The target is the IrrE N-terminal-like domain-containing protein from Bacteroides.

Target sequence: MTSIKMTDIDPALALKILNVKLGSILKIAEEKYGIRDTSYSICGVSYTEEGFPHTWFPFLSSKVVGIRVMDICKNDINRGLYQLAHETIHCLCPHRGINANVLEEGLATHFSAEYMDQHEGQPDWHPAETDYKYVLALKCIKKALEIDPNIITKLVAKERNFVNITEDMILEVSPEFPRDLAKILTTDFYNYSWIELANKIE

Starting minibinder sequence: MLEFSDEDYEKARSLVEQYKEEGELPIAEIFDALLLDEDDYSDEEVKEIAANALLSVHAFVKSGETDLGKLLVNFAYIREAYR

Predicted complex (target, then binder):
């Protein structure tokens, strides 16, 4: 093989590329949002037939987390990169059996969009089928960062695990931060009561 | 902040222009731009490195991006991953 073209990249090679990219994506995430919980090992990226990307825990008694990207990424490397960047945020402090809050899901969506723009040359890239809840969580994080650009780094200095961040912690590190937004961000993402409140925030 | 030489920019520009014209890249020129020696890698690793760089050039061209510094940052990440 003396030259290479896009059609030479099959799904197996694409997955190897994603596994290499994980290293740099993780470094970028740590630079932005603090050093990860290093008691966990990240075992790599694999494809899944489930209809969504996710983190998973291969061992009941070991601190190991894996990343799964959807099978549709086999023929769409940009979608794979976007999903990988999103799931990498969940690997900064993995939490088994506990749902992410709006802060974590919004930040993961925000980071994935920034990663695609700044590091993959894909401005404004996002999947066409983005769930409205993720769009709304992203808006909440963008507003939070507009109010206090250092809010995430201030919070992580006190509490590495996003799901343990409380409304009171947000107001402690950012006293003028809106209480309604702090309540939204610290709500379980899958407890949909936050959606009504988030739609009222302009 | 990463700093890049005029030679670094020229090599990156050359890859972009070749890709626009031909839709493929010579692996030897990719490795020259990455400052990596093909002889240090297995055939599988050579393909992985070349594919990663090709993806970066493809994305750069498709997006219409003009700041070659962004492409060189990606090349630096590839280099670090395999060095």
């Amino acid at each position: 093989m003396t030259s290479i073209k896009m059609t030479d990249i099959d799904p197996a090679l694409a997955l190897k590329i994603l596994n290499v990219k994980l290293g740099s994506i993780l470094k970028i995430a740590e630079e932005k949002y603090g050093i990860r919980d290093t008691s966990y090992s990240i075992c790599g990226v694999s494809y899944t037939e489930e209809g969504f990307p996710h983190t998973w825990f291969p061992f009941l008694s070991s601190k190991v987390v894996g990343i799964r990207v959807m099978d549709i990424c086999k023929n769409d490397i940009n979608r794979g990169l976007y999903q990988l960047a999103h799931e990498t945020i969940h690997c900064l402090c993995p939490h088994r059996g506990i749902n992410a809050n709006v802060l974590e899901e919004g930040l993961a969506t925000h980071f994935s969009a920034e990663y695609m723009d700044q590091h993959e040359g894909q401005p404004d890239w996002h999947p066409a089928e983005t769930d409205y809840k993720y769009v709304l969580a992203l808006k909440c994080i963008k507003k939070a960062l507009e109010i206090d650009p250092n809010i995430i780094t201030k919070l992580v200095a006190k509490e590495r695990n996003f799901v343990n961040i409380t409304e009171d912690m947000i107001l402690e590190v950012s006293p003028e931060f809106p209480r309604d937004l702090a309540k939204i961000l610290t709500t379980d993402f899958y407890n949909y009561s936050w959606i009504e409140l988030a739609n009222k925030i302009e | 902040m990463l700093e890049f030489s005029d030679e670094d920019y020229e090599k990156a520009r050359s890859l972009v222009e070749q890709y626009k014209e031909e839709g493929e890249l010579p692996i030897a020129e990719i490795f020259d731009a990455l400052l990596l020696d093909e002889d240090d890698y297995s055939d599988e690793e050579v393909k992985e490195i070349a594919a990663n760089a090709l993806l970066s050039v493809h994305a750069f061209v498709k997006s219409g991006e003009t700041d070659l510094g962004k492409l060189l940052v990606n090349f630096a990440y590839i280099r670090e991953a395999y060095r």

Every structure and binding outcome described here is computed, not measured.

## Step 1: Glu44 and Glu48

Compared with the starting binder, aspartate in place of Glu44 and tryptophan in place of Glu48 produce much looser predicted binding. Both glutamates, on helix 3, form salt bridges with target Lys16. The shorter Asp44 loses steady contact, while Trp48 still rests against target Leu13 and Lys16 but carries no charge. The starting binder remains the working design.

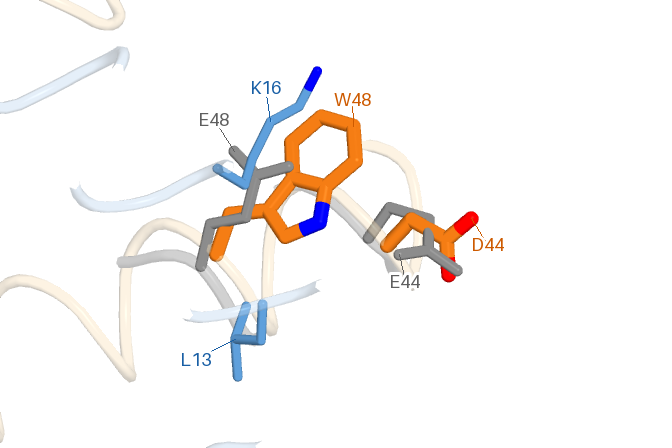
Trp48 and Asp44 near target Leu13 and Lys16, with old side chains gray, new ones orange and target residues blue. Dashes in these pictures mark polar contacts in a single prediction; the text counts only contacts that most of the models share.

## Step 2: Leu25 and Ser63

Lysine in place of Leu25, with asparagine in place of Ser63, probably impairs binding severely, according to the prediction. Loop position 25 keeps its backbone hydrogen bond to target Ile4, while position 63 leaves target Gly121 to hydrogen-bond with Asp76. The binder shifts, losing contacts that include its Glu44 salt bridge. Neither replacement is kept.

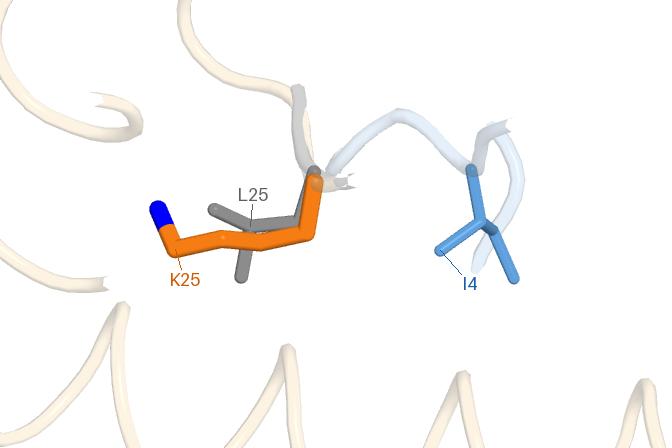
Lysine in place of Leu25 beside target Ile4, with the old binder overlaid on the new pose.

## Step 3: Tyr19, Glu48 and Ala59

The binder receives isoleucine in place of Tyr19, tryptophan in place of Glu48 and threonine in place of Ala59. The predicted outcome is a steep decline in binding. Originally, Tyr19 grazes target Met6, Glu48 pairs with Lys16 and Ala59 lies against Glu120. The variant cannot be placed reliably, so its contacts are unknown, and it is dropped.

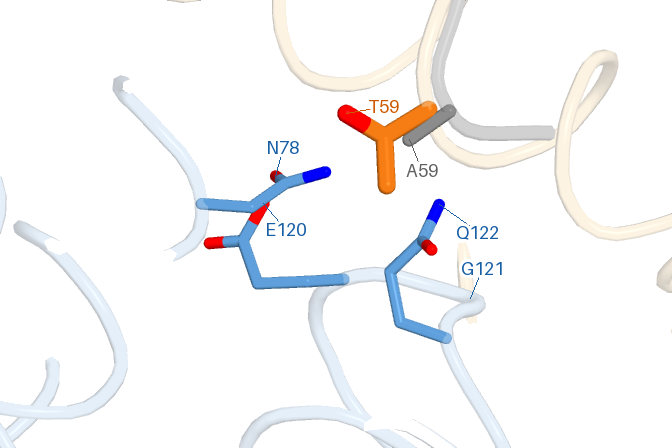
Threonine in place of Ala59 near target Asn78, Glu120, Gly121 and Gln122.

## Step 4: Leu25, Ile27 and Ala59

With glutamine in place of Leu25, serine in place of Ile27 and leucine in place of Ala59, predicted affinity moves sharply downward. Ile27, on helix 2, lies along target Met1 through Ile4, a stretch that small, polar serine may cover poorly. No dependable pose emerges to check this, and the working design stands.

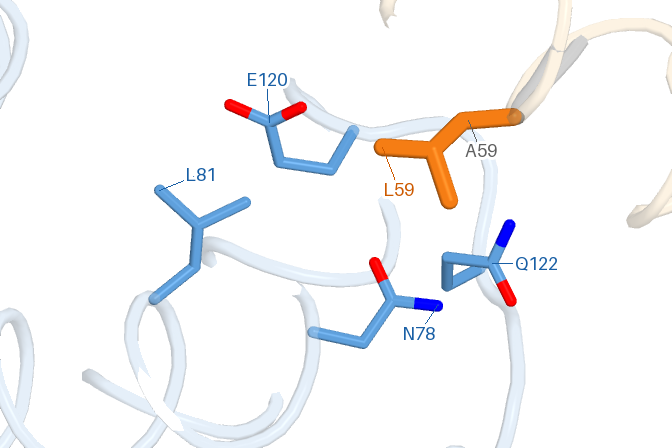
Leucine in place of Ala59, overlaid on the earlier pose near target Asn78, Leu81 and Glu120.

## Step 5: Leu54

Think of alanine in place of Leu54 as a downgrade to predicted binding. Leucine reaches from helix 3 to target Ile4, Lys5 and Met6, whereas alanine only brushes Ile4 and Met6. Binder Ile27 also loses its packing against Ile4. This patch appears to need hydrophobic bulk, and leucine stays.

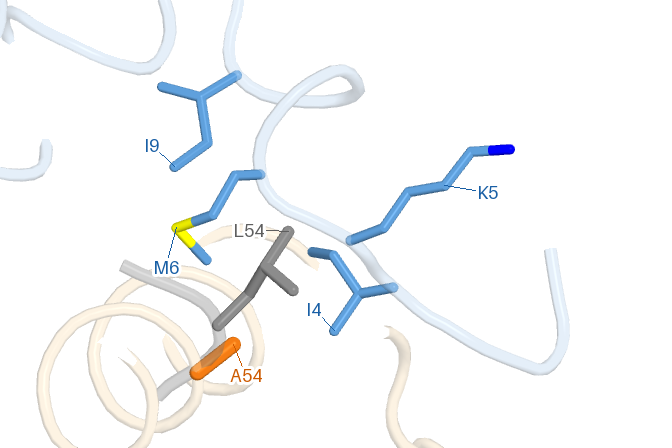
Alanine in place of Leu54 near target Ile4, Lys5, Met6 and Ile9.

## Step 6: Tyr77

Asparagine in place of Tyr77 produces predicted binding about equivalent to the working design's. The tyrosine, on helix 4, leans on target Ser24, while asparagine finds no lasting partner. That contact seems to matter little here, and the replacement is not adopted.

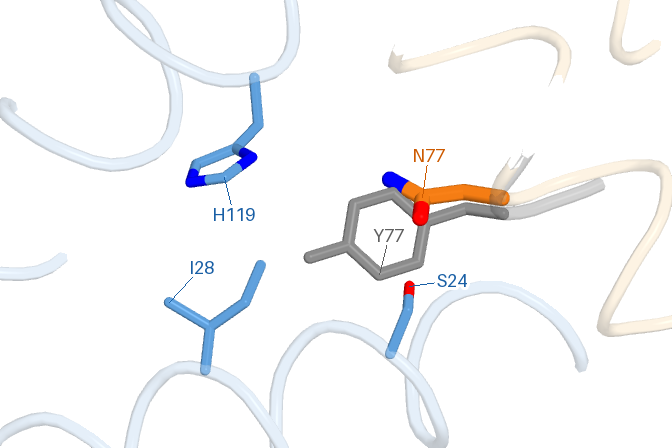
Asparagine in place of Tyr77 near target Ser24, Ile28 and His119.

## Step 7: Glu24 and Ala59

Threonine in place of Glu24, with proline in place of Ala59, is expected to impair binding greatly. Loop residue Glu24 hydrogen-bonds to target Ser3 and touches Lys5. Threonine may fall short of them, and proline may distort helix 3, but the modelled complex is too uncertain to tell. Both are discarded.

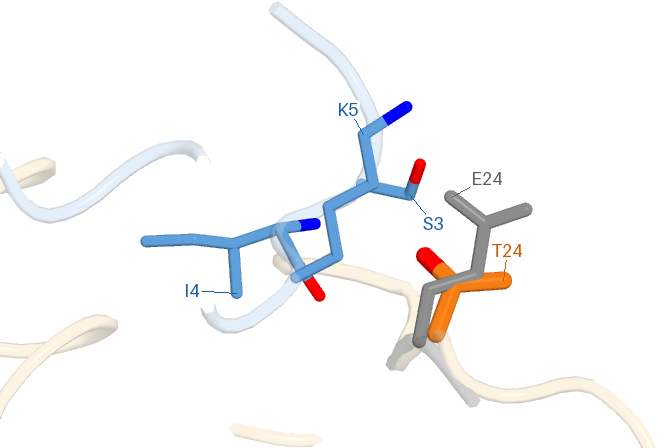
Threonine in place of Glu24, overlaid on the earlier pose near target Ser3, Ile4 and Lys5.

## Step 8: Leu55, His58 and Ala59

Helix 3 receives proline in place of Leu55, phenylalanine in place of His58 and glycine in place of Ala59. The outcome is a large predicted decline, with no trustworthy pose. Leu55 normally nestles among target Met6, Ile9, Ile17 and Ile77, and His58 meets Met6. Proline may disrupt the helix here, though the effects cannot be separated. None is kept.

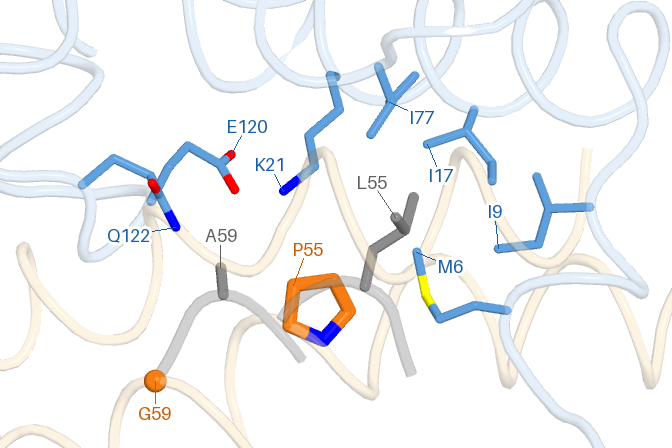
Pro55 and Gly59, overlaid on the earlier pose near target Met6, Ile9, Ile17, Ile77 and Glu120.

## Step 9: Lys47 and Glu80

With leucine in place of Lys47 and asparagine in place of Glu80, predicted affinity hardly moves. Position 47, on helix 3, keeps target Leu13 but loses Met1, and position 80, on helix 4, gives up a faint contact with target Lys27. Binder Glu48 also slips off Leu13. The working design is unchanged.

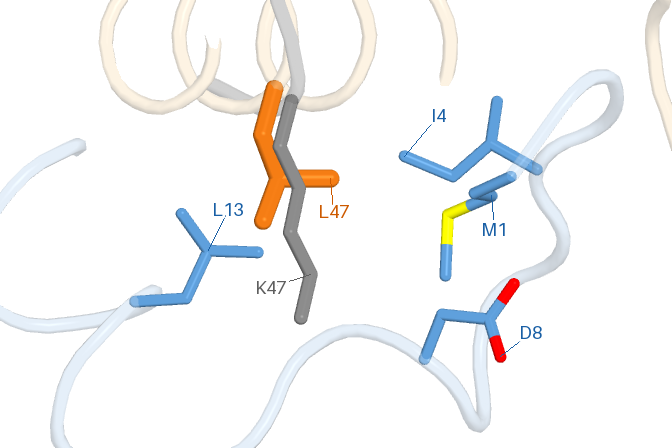
Leucine in place of Lys47 near target Met1, Ile4, Asp8 and Leu13.

## Step 10: Leu55 and Val73

Think of isoleucine in place of Leu55, with threonine in place of Val73, as a predicted upgrade. Like leucine, Ile55 sits among target Met6, Ile9, Ile17 and Ile77, while position 73, on helix 4, has no stable contact before or after. Binder Glu48 even loses its salt bridge, so the contacts do not explain the gain. Both replacements enter the working design.

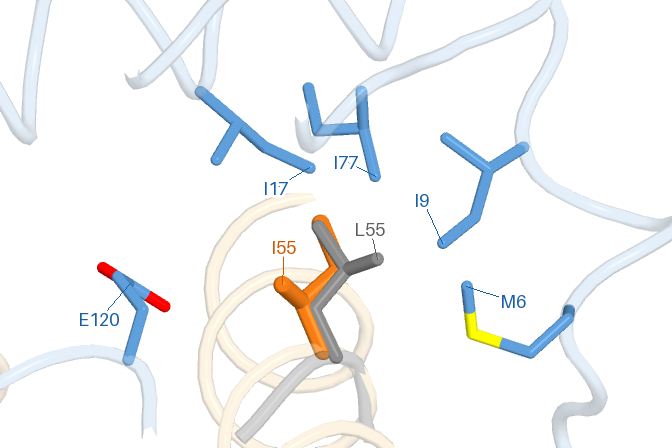
Isoleucine in place of Leu55 among target Met6, Ile9, Ile17 and Ile77.

## Step 11: Ala59

Glycine in place of Ala59 produces much tighter predicted binding than the working design. Alanine presses on target Glu120, whereas glycine only skims that region. Binder Ser63 leaves target Gly121, but Glu65 now meets it, Lys70 reaches target Asp117 and Asn52 hydrogen-bonds to target Lys21. Removing a methyl group may let the surfaces settle closer. Glycine is carried forward, and its success suggests the other replacements were the trouble in step 8.

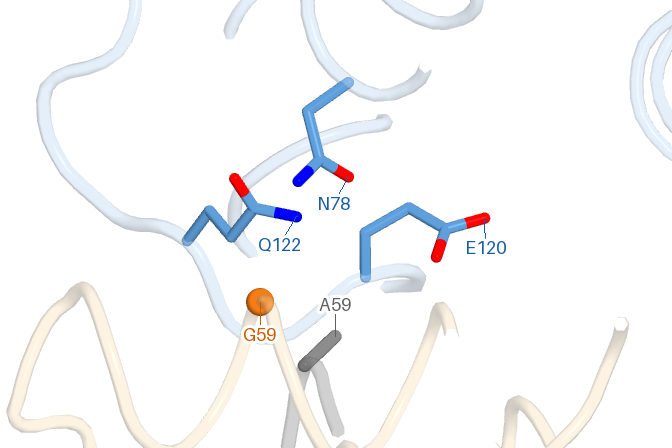
Glycine in place of Ala59 near target Asn78, Glu120 and Gln122.

## Step 12: Glu22, Asn52 and Tyr77

Asparagine in place of Glu22, serine in place of Asn52 and asparagine in place of Tyr77 are together predicted to impair binding. Position 22 has no steady partner either way. Ser52 loses the bond to target Lys21 and scarcely reaches Ile17. Tyr77 now covers target Ser24, Ile28 and His119, which asparagine only grazes, so the ring may matter more than in step 6. All are dropped.

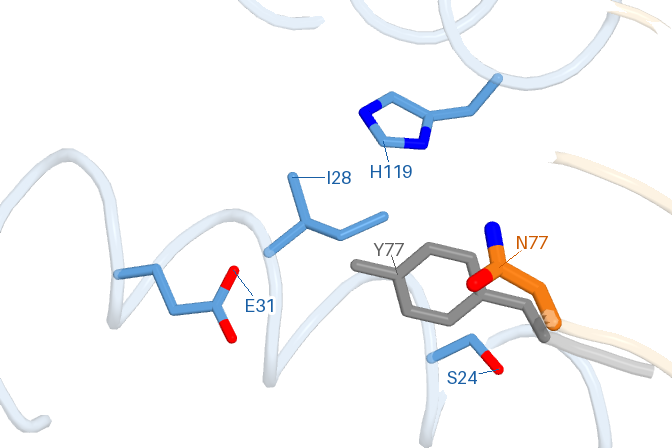
Asparagine in place of Tyr77 near target Ser24, Ile28, Glu31 and His119.

## Step 13: Lys47, Asn74 and Glu80

The binder receives leucine in place of Lys47, alanine in place of Asn74 and aspartate in place of Glu80. The predicted outcome is a decline. Leu47 still meets target Leu13, but helix 4 loses Asn74's hydrogen bonds to target Lys21, His119 and Glu120, and Glu80's salt bridge to target Lys27. No single cause is isolated, and nothing is kept.

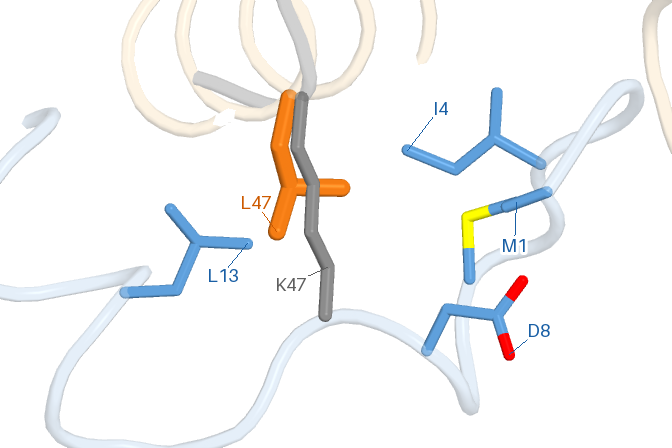
Leucine in place of Lys47 beside target Met1, Ile4, Asp8 and Leu13.

## Step 14: Lys47

With only leucine in place of Lys47, predicted affinity moves downward. Either side chain touches target Leu13, but binder Glu48 loses its packing there, as does Lys70 against target Asp117. The cost seems indirect and dependent on context, since the pair in step 9 was neutral. Lysine stays.

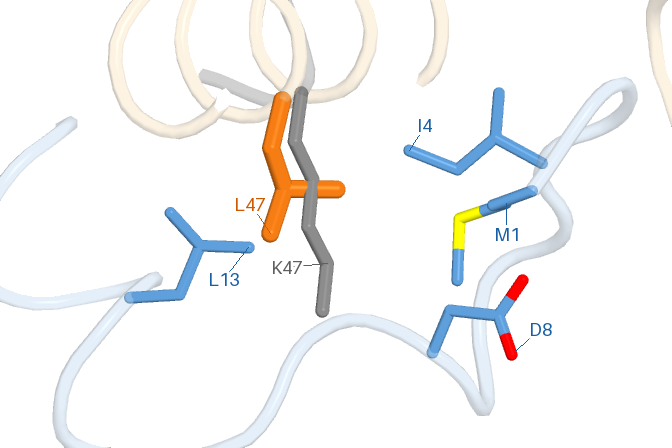
Leucine in place of Lys47, with target Met1, Ile4, Asp8 and Leu13.

## Step 15: Ala50, Lys70 and Asn74

Think of glycine in place of Ala50, arginine in place of Lys70 and tyrosine in place of Asn74 as a major predicted downgrade. Gly50 hardly reaches target Ile4, where alanine rested. Arg70 keeps the positive charge yet loses the salt bridge to target Asp117. Tyr74 engages target Ser24 and His119 but forfeits the bonds to Lys21 and Glu120. Extra bulk may unseat helix 4, and the set is rejected.

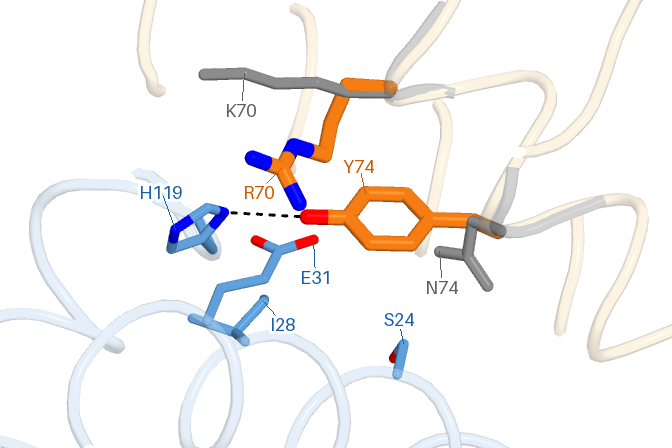
Tyr74 and Arg70 with target Ser24, Ile28 and His119, the old binder overlaid on the new pose.

## Step 16: Gly59

Arginine in place of Gly59 produces much looser predicted binding than the working design. It gains hydrogen bonds to target Asn78 and Gln122 and a salt bridge with Glu120. However, it brings positive charge near target Lys21, which loses its bond to binder Asn52. Crowding and repulsion plausibly outweigh the new contacts, and glycine stays.

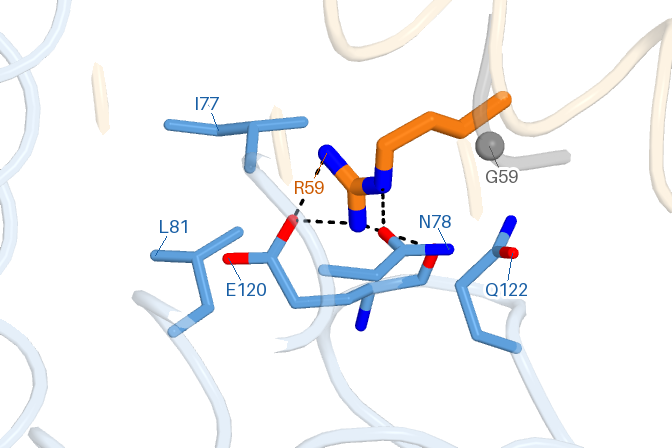
Arginine in place of Gly59 near target Asn78, Glu120 and Gln122.

## Step 17: Pro26, Asn52 and Asn74

Serine in place of Pro26, serine in place of Asn52 and alanine in place of Asn74 are together expected to improve binding. Loop position 26 still just brushes target Thr2 and Ser3. The asparagines' hydrogen bonds disappear, and Ala74 rests against target Glu120. Binder Ile55 leaves target Met6, but its backbone bonds to Asn78, while Ser56 bonds to target Glu120 and Lys47 to the backbone of target Asp8. Ser52 and Ala74 each appeared in a losing set, so they may fit best together, or Ser26 may contribute. All are kept.

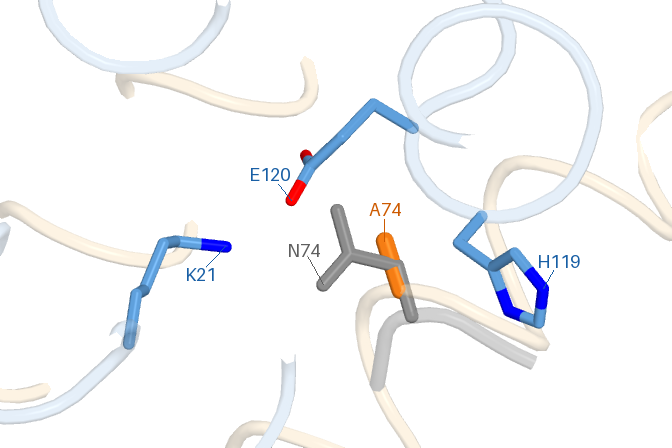
Alanine in place of Asn74 near target Lys21, His119 and Glu120.

## What the target wants

The best design overall carries Ser26, Ser52, Ile55, Gly59, Thr73 and Ala74, and is predicted to bind far better than the start.

Final sequence: MLEFSDEDYEKARSLVEQYKEEGELSIAEIFDALLLDEDDYSDEEVKEIAASALISVHGFVKSGETDLGKLLTAFAYIREAYR

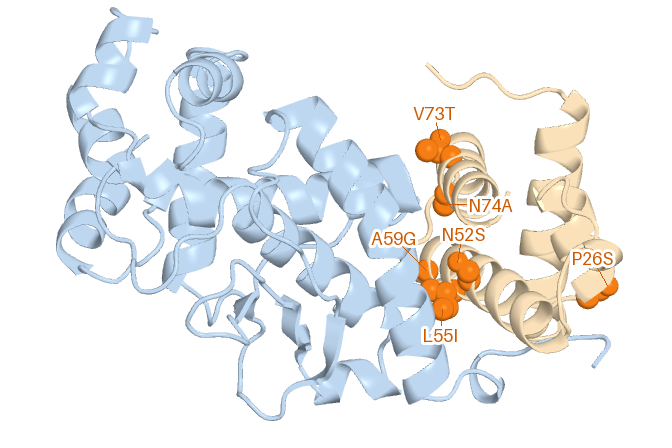
The final complex, with the target pale blue, the binder pale orange and side chains that differ from the start as orange spheres.

The predictions favor a hydrophobic center, with binder Ile27, Ala50, Ala51, Leu54 and Ile55 covering target Ile4, Met6, Ile9, Leu13, Ile17 and Ile77. Backbone hydrogen bonds from binder positions 25 and 27 hold the target's N-terminal loop, aided by Glu24. Around this center, the favored design keeps Lys47 near target Asp8, Lys70 paired with target Asp117 and the Tyr77 ring against target Ser24, Ile28 and His119.

The clearest predicted preference is glycine at binder position 59, facing target Glu120 through Gln122. Small residues at 52 and 74 are supported only in combination with Ser26. The predictions argue against bulk or positive charge at 59, trimming Leu54, and leucine at 47. Less directly, they discourage proline within helix 3, enlarging positions 70 and 74, and replacing Glu44 and Glu48 together.